A binder for this site had to suit two kinds of chemistry at once. The target, a PoNi C-terminal domain-containing protein from Curtobacterium (possibly just one domain of it), presented greasy side chains such as Met44, Phe95 and Trp197 alongside charged ones such as Arg22, Arg45 and Lys212. Burying the former is generally favorable, while burying the latter without partners is costly.

Target sequence: MQPRDRRVSAAYWDDALRILSRNVEQFRPFSHAFRSDDVRAGIMRTTTNFNSALSLSGARYSAGVPVAALAVDVESVVTVWETWNRYAAVPDAGFPLDPLEFDNKSTYYNALWLASVARCVGVESVLMDRLVEVVAAAGGADPVLGVLLGIEPVRDSVWHKRPFQNLLTAAVGEPARAEAALLRYVQSWEKNISFIWWAPALQAVQGDRFAKYFGYWAWEAAGLVVARGLDDTALRSSPYYPVDLCVVP

Starting design, an 88-residue minibinder: MSEKKKEELLKELEKKLKKISKELLKNIKIDVYIAPHIFGGIALDLSEENGNILTMEEMDKVILKMGEEFQPKYKKVKKKAKKKGGKK

Modelled complex:
């Protein structure tokens, strides 16, 4: 298996997959099914595994896992999202959990990520419907999520103009204008996502041991390319463009 | 002897979680929901480095204790940042 991300060693990716899979599996009994018998542990394990499951999906792409296999990762994260919402709805749990809502930029970005991968790999309609439901619960699709999910948006504007205004142009603009906006977005990608907790993760890598870096990929650019059939020639030279997602059989 | 080693590892885990909690509270850009991700990862790493002698239940007691100490402090910091950064 040849890594798609060569910023770190192949041994790093082996360790990343081992550790992230360990984390997801250790907490699965709480994060992938609601446990009414221990809500406090459920909250802690589900919030842990939400980030672990997302990171695992990114690391698997980075490590060179076939893109069709990423449907499993989409389902895993959607399941944890659904379980999170179940725990967040428990009154007086003694350890309150905020629901996942798009007023939070990171939550919105995670939805862009999931919707883009789901679109690119062509997940089954049942899983897409589940993803649509968690998006609805989080505040509903803007035009960008609407294009990615194949649904009507509930608003005319993108949830967060900074930094995602160019994604709106890419979602609704004429093809040439959309392609130009998407190129500008990808060219500034690291700056655009610098607000996210994992943005500096590459800086912590010191060798072959996993250090939370799972790859830097503009999933949302690939999602919009696939959903709209845009010309991605100018994007393919970018180190942030997940080109293999755009060659779906 | 194994019980003494477990007790020492659980104390070390608590120390590591207290340290990272202080660092997280200094950086208001970090979302509250990422703290459990970091706590769980630190606990699993420490256990693995020491032969996986800690059970999930044993680690959870420390993680939940630190989460209970962290959450009110984070809410206070988040409330100040929201008030300073905007009225909406």

All structures and outcomes here were computed, so every statement about binding is a prediction rather than a measurement. Each round mutated the running best, initially the starting design, and was compared with it.

Round 1 changed aspartate 45 to glutamate in the binder's second helix, where the aspartate formed a salt bridge with target Arg22. The mutation was predicted to be harmless but no improvement, and was not kept. The longer acid paired with target Lys212 instead, apparently trading one bridge for a comparable one.

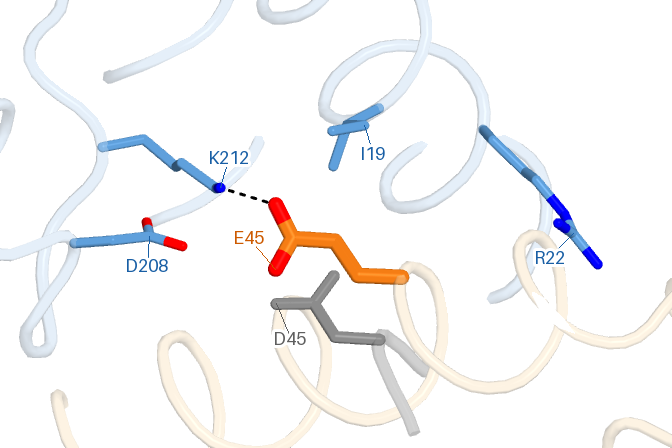
Aspartate 45 to glutamate near target Arg22 and Lys212, with the old side chain gray, the new one orange and target residues blue. In every panel, a dashed line is a polar contact in that particular model; a bond that most other predictions lack is treated as absent in the text.

In round 2, aspartate 31, a loop residue hydrogen-bonded to target Asn104, was changed to glutamate. The modelled interface deteriorated, and the aspartate stayed. The variant could not be placed reliably on the target, so any explanation is tentative, but the extra methylene may have spoiled the local geometry.

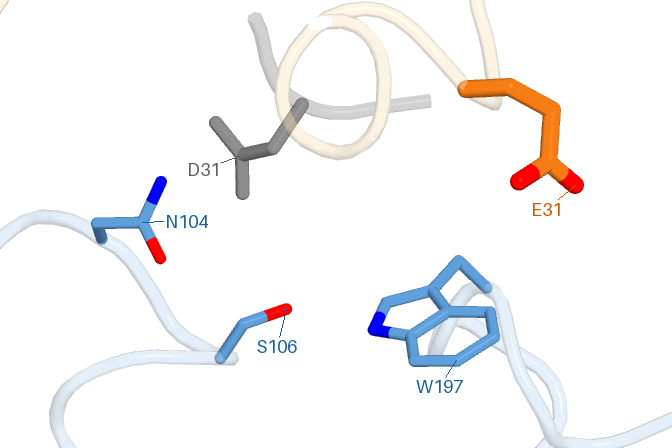
Aspartate 31 to glutamate, overlaid on the earlier pose near target Asn104, Ser106 and Trp197.

Round 3 mutated phenylalanine 39 to serine, at a second-helix position without consistent target contact. This was predicted to impair binding and was discarded. No dependable pose emerged, and lost contacts cannot explain the result; the ring may have supported the binder's own fold.

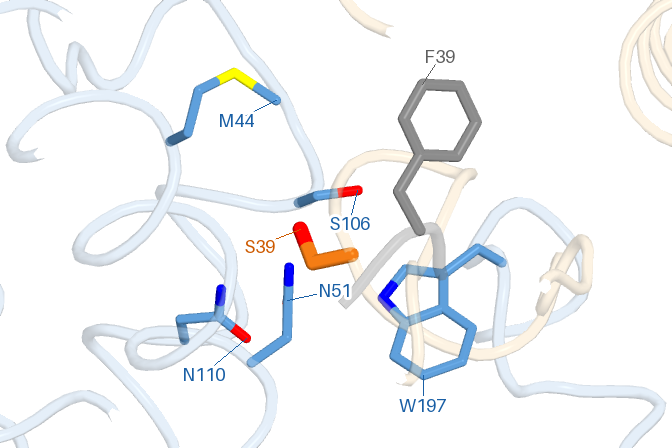
Phenylalanine 39 to serine, overlaid on the earlier pose with target Met44, Asn51 and Trp197.

Round 4 combined glutamate 48 to isoleucine, glycine 67 to aspartate and glutamate 68 to glutamine. On the target, the first had bridged Arg18 and Arg22, the second had grazed Phe95, and the third had bridged Arg40 and rested against Phe95. The variant was inferior by the score and was dropped. Its placement was uncertain, though removing acids from arginines and putting a charge beside an aromatic ring were both plausible costs.

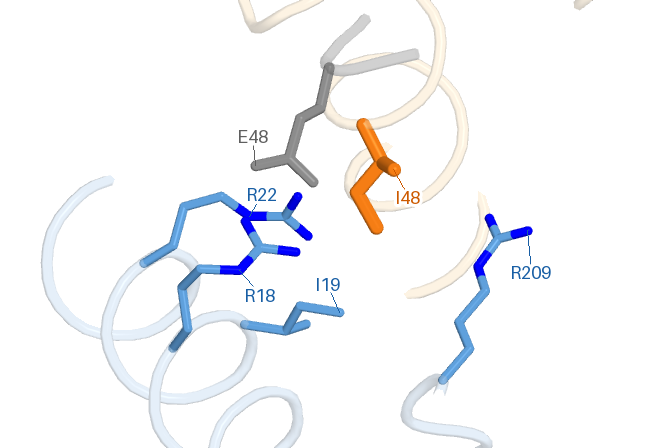
Glutamate 48 to isoleucine, overlaid on the earlier pose near target Arg18, Ile19 and Arg22.

Round 5 changed lysine 29 to phenylalanine in a loop that brushed target Phe195. The modelled interaction got stronger, making this the running best. The new ring only skimmed target Ser106 and Phe195, while binder Ile38 gained contact with target Phe210. An aromatic neighbor may have suited Phe195 better than a charged one, although such light contacts explain little.

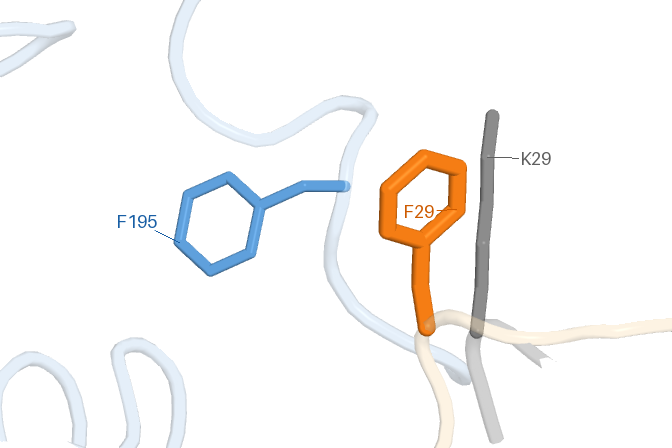
Lysine 29 to phenylalanine beside target Phe195.

Round 6 brought glycine 41 to glutamate, aspartate 60 to glutamate and lysine 88 to arginine. The glycine had lightly touched target Arg22 and Asn23, the third-helix aspartate had bridged target Arg45, and the terminal lysine had no lasting contact. The modelled interface improved, and all three were carried forward. Binder Glu41 hydrogen-bonded to target Asn23 and bridged Lys212, while Glu60 kept its bridge and reached target Met44. Arg88 stayed clear of the target. Either glutamate could have helped, but this round could not separate them.

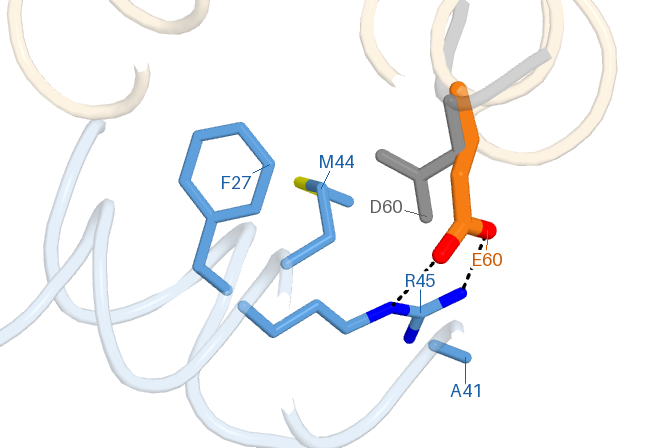
Aspartate 60 to glutamate among target Ala41, Met44 and Arg45.

Round 7 changed isoleucine 34 to leucine, glycine 40 to asparagine and leucine 64 to isoleucine. Their respective target contacts had been Asn51 and Trp197, light touches on Phe27 and Thr48, and Met44. The modelled interaction got much weaker, and none was kept. The binder shifted: Leu34 retained only Trp197, Asn40 hydrogen-bonded to Thr48, and Ile64 met Arg40 instead of Met44. Binder Tyr33 also left target Leu97 and Asp98. Added bulk or altered branching may have unsettled a close fit.

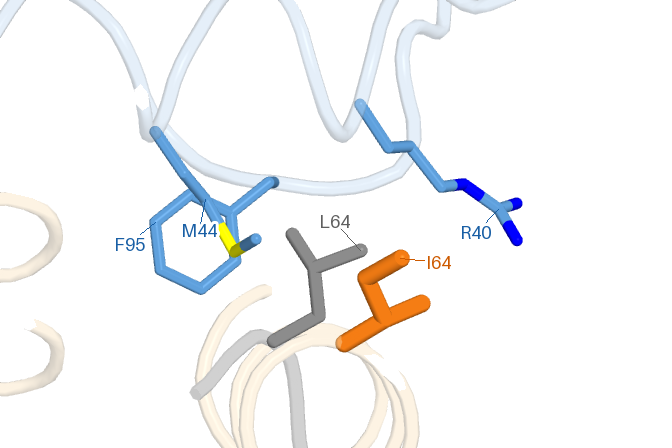
Leucine 64 to isoleucine near target Arg40, Met44 and Phe95.

Round 8 changed proline 36 to methionine in the second helix. The proline had lain against target Thr47, with a backbone hydrogen bond to Thr48. The mutation was predicted to be helpful and joined the running best. Methionine gave up those contacts for target Met44 and Phe95, and binder Phe29 settled against target Phe195. A long, flexible, nonpolar side chain probably covered this greasy patch better, and removing proline may also have eased the helix.

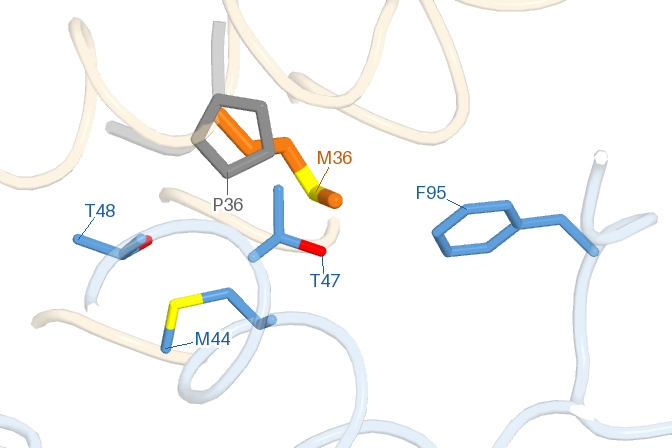
Proline 36 to methionine among target Met44, Thr47, Thr48 and Phe95.

Round 9 introduced phenylalanine 29 to isoleucine, isoleucine 34 to threonine and glutamate 41 to histidine, whose target partners had been Phe195, Trp197 and Lys212, respectively. The modelled interface deteriorated sharply, leaving the running best unchanged. Binder Ile29 and Thr34 kept the same partners, while His41 lay against target Phe210 and Lys212 without a salt bridge. Reduced nonpolar surface and the missing charge could each have contributed.

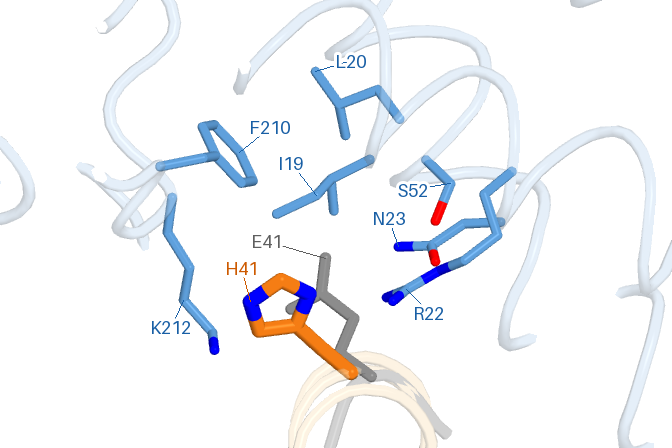
Glutamate 41 to histidine near target Asn23, Phe210 and Lys212.

Round 10 tried glutamate 41 to glycine, glutamate 60 to aspartate and tyrosine 74 to lysine. Binder Glu41 had bridged target Lys212; Glu60 had bridged target Arg45 and touched Ala41 and Met44, near the like-charged Asp38; Tyr74 had no regular target partner. The combination was predicted to impair binding and was set aside. Glycine lost the Lys212 bridge, aspartate lost Ala41, and lysine made no steady contact. The result supported the pair of glutamates, though the tyrosine mutation clouded the comparison.

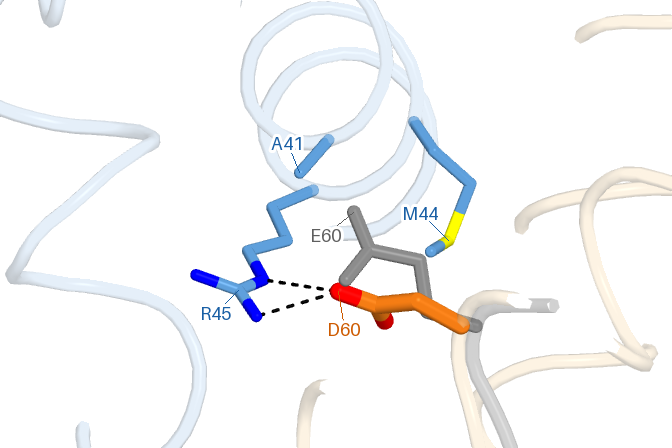
Glutamate 60 to aspartate beside target Ala41, Met44 and Arg45.

Round 11 mutated isoleucine 38 to methionine, glutamate 41 to lysine and glutamate 48 to glutamine. The isoleucine had grazed target Trp197, and the acids had bridged target Lys212 and the Arg18/Arg22 pair, respectively. The variant was far inferior by the score and was rejected. Its pose could not be trusted, but reversing one negative charge and erasing another probably suited this positive region poorly.

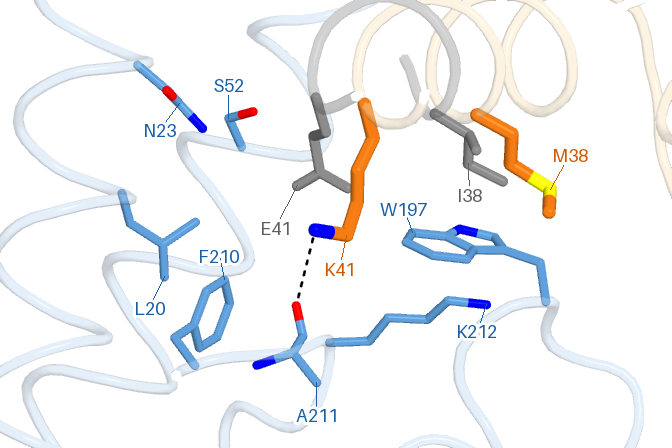
Glutamate 41 to lysine and isoleucine 38 to methionine near target Asn23, Trp197 and Lys212.

Round 12 shortened glutamate 68 to aspartate, where the third-helix acid had bridged target Arg40 and touched Phe95. The modelled interaction stayed about as strong, so the running best stood. Aspartate kept the bridge and lost the ring contact, suggesting that acid length mattered little here.

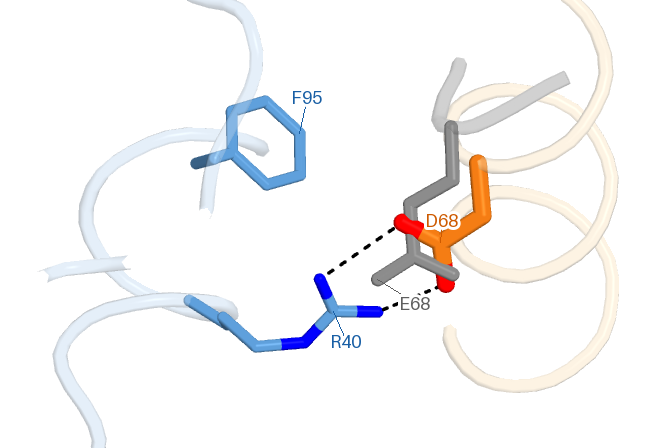
Glutamate 68 to aspartate beside target Arg40 and Phe95.

Round 13 combined lysine 16 to glutamate, glycine 67 to alanine and glutamate 68 to aspartate. Only the last had steadily engaged the target, at Arg40 and Phe95. The set was predicted to improve binding and became the running best. Binder Ala67 rested on target Phe95, Asp68 bridged target Arg40, and Glu16 made no lasting contact. Since Asp68 alone had been neutral, alanine's helix-favoring methyl group was a plausible contributor, though it was never tested alone.

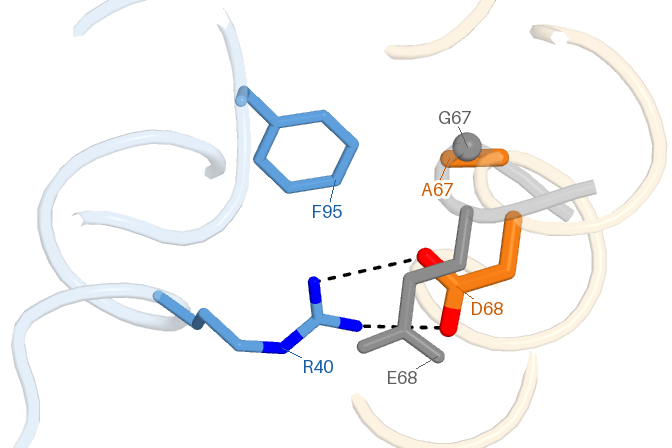
Glycine 67 to alanine and glutamate 68 to aspartate near target Arg40 and Phe95.

Round 14 changed isoleucine 30 to leucine, glutamate 48 to arginine and glutamate 60 to tyrosine. On the target, the isoleucine had skimmed Trp197, the first acid had bridged Arg18 and Arg22, and the second had bridged Arg45 while touching Ala41 and Met44. The mutations were predicted to be very harmful together and were dropped. The pose moved, with binder Leu30 still skimming Trp197, Tyr60 holding only Met44, and Arg48 lying against target Ile19 near the like-charged Lys212. Lost salt bridges and added repulsion probably both counted.

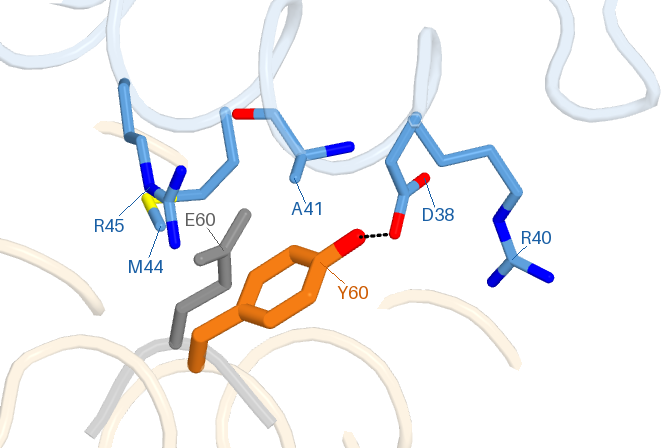
Glutamate 60 to tyrosine among target Asp38, Met44 and Arg45.

Round 15 changed glutamate 60 to aspartate by itself, where the glutamate had bridged target Arg45 and touched Ala41 and Met44. The modelled interaction got weaker, and glutamate stayed. Aspartate retained Arg45 and Met44 but lost Ala41, and binder Met56 lost target Gln26. Both acids sat near target Asp38, so the difference probably lay in reach and packing.

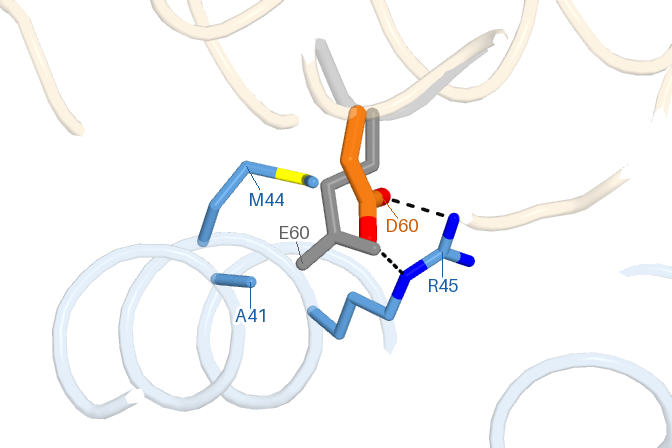
Glutamate 60 to aspartate near target Ala41, Met44 and Arg45.

Round 16 mutated lysine 18 to glutamate, at a first-helix position with no persistent target contact. It was predicted to be harmless, without benefit, and was not retained. The glutamate likewise found no partner, which probably explains why the charge reversal mattered so little.

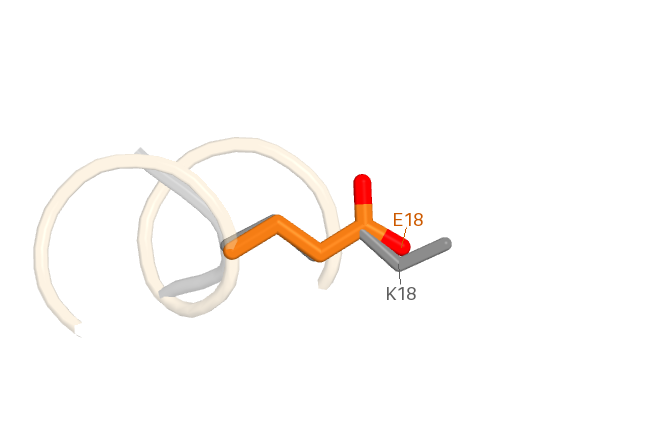
Lysine 18 to glutamate, with no target residue near enough to draw.

The overall best came from round 13, was far superior to the start by the score, and had a confidently predicted interface. It carried Glu16, Phe29, Met36, Glu41, Glu60, Ala67, Asp68 and Arg88.

Final design: MSEKKKEELLKELEKELKKISKELLKNIFIDVYIAMHIFGEIALDLSEENGNILTMEEMEKVILKMADEFQPKYKKVKKKAKKKGGKR

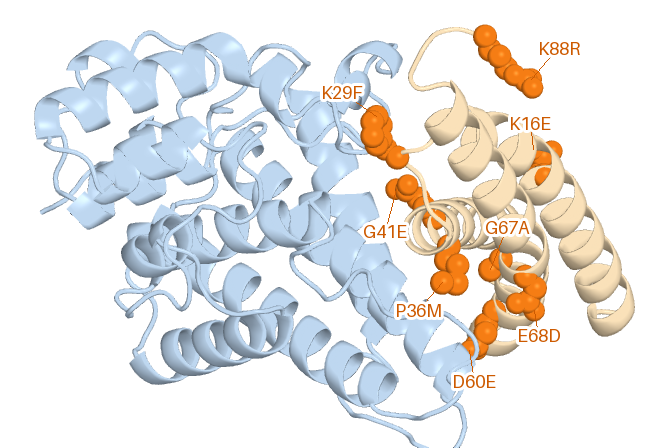
The final complex, with the target pale blue, the binder pale orange and side chains that differ from the start as orange spheres.

The predictions favored a nonpolar center built from the binder's second and third helices. Methionine at 36 and leucine at 64 covered target Met44 and Phe95, with a small alanine at 67 alongside. Phenylalanine suited position 29 beside target Phe195. Binder Ile34 and His37 met target Trp197, Tyr33 lay among target Trp84, Phe95 and Leu97, and Leu44 and Met56 covered target Phe27, although none of these was tested singly.

Around that center, the predictions favored acids facing the target's positive charges: either acid at binder 45 and 68, glutamate at 48 for Arg18 and Arg22, and glutamate over aspartate at 60 for Arg45. Glutamate at 41 hydrogen-bonded to target Asn23 in the final model and bridged Lys212 in earlier ones. The predictions argued against combinations that neutralized or reversed these acids or reshaped the close packing at 34, 40 and 64. They also disfavored lengthening binder Asp31 and replacing Phe39 with serine, even though that ring had no steady target contact.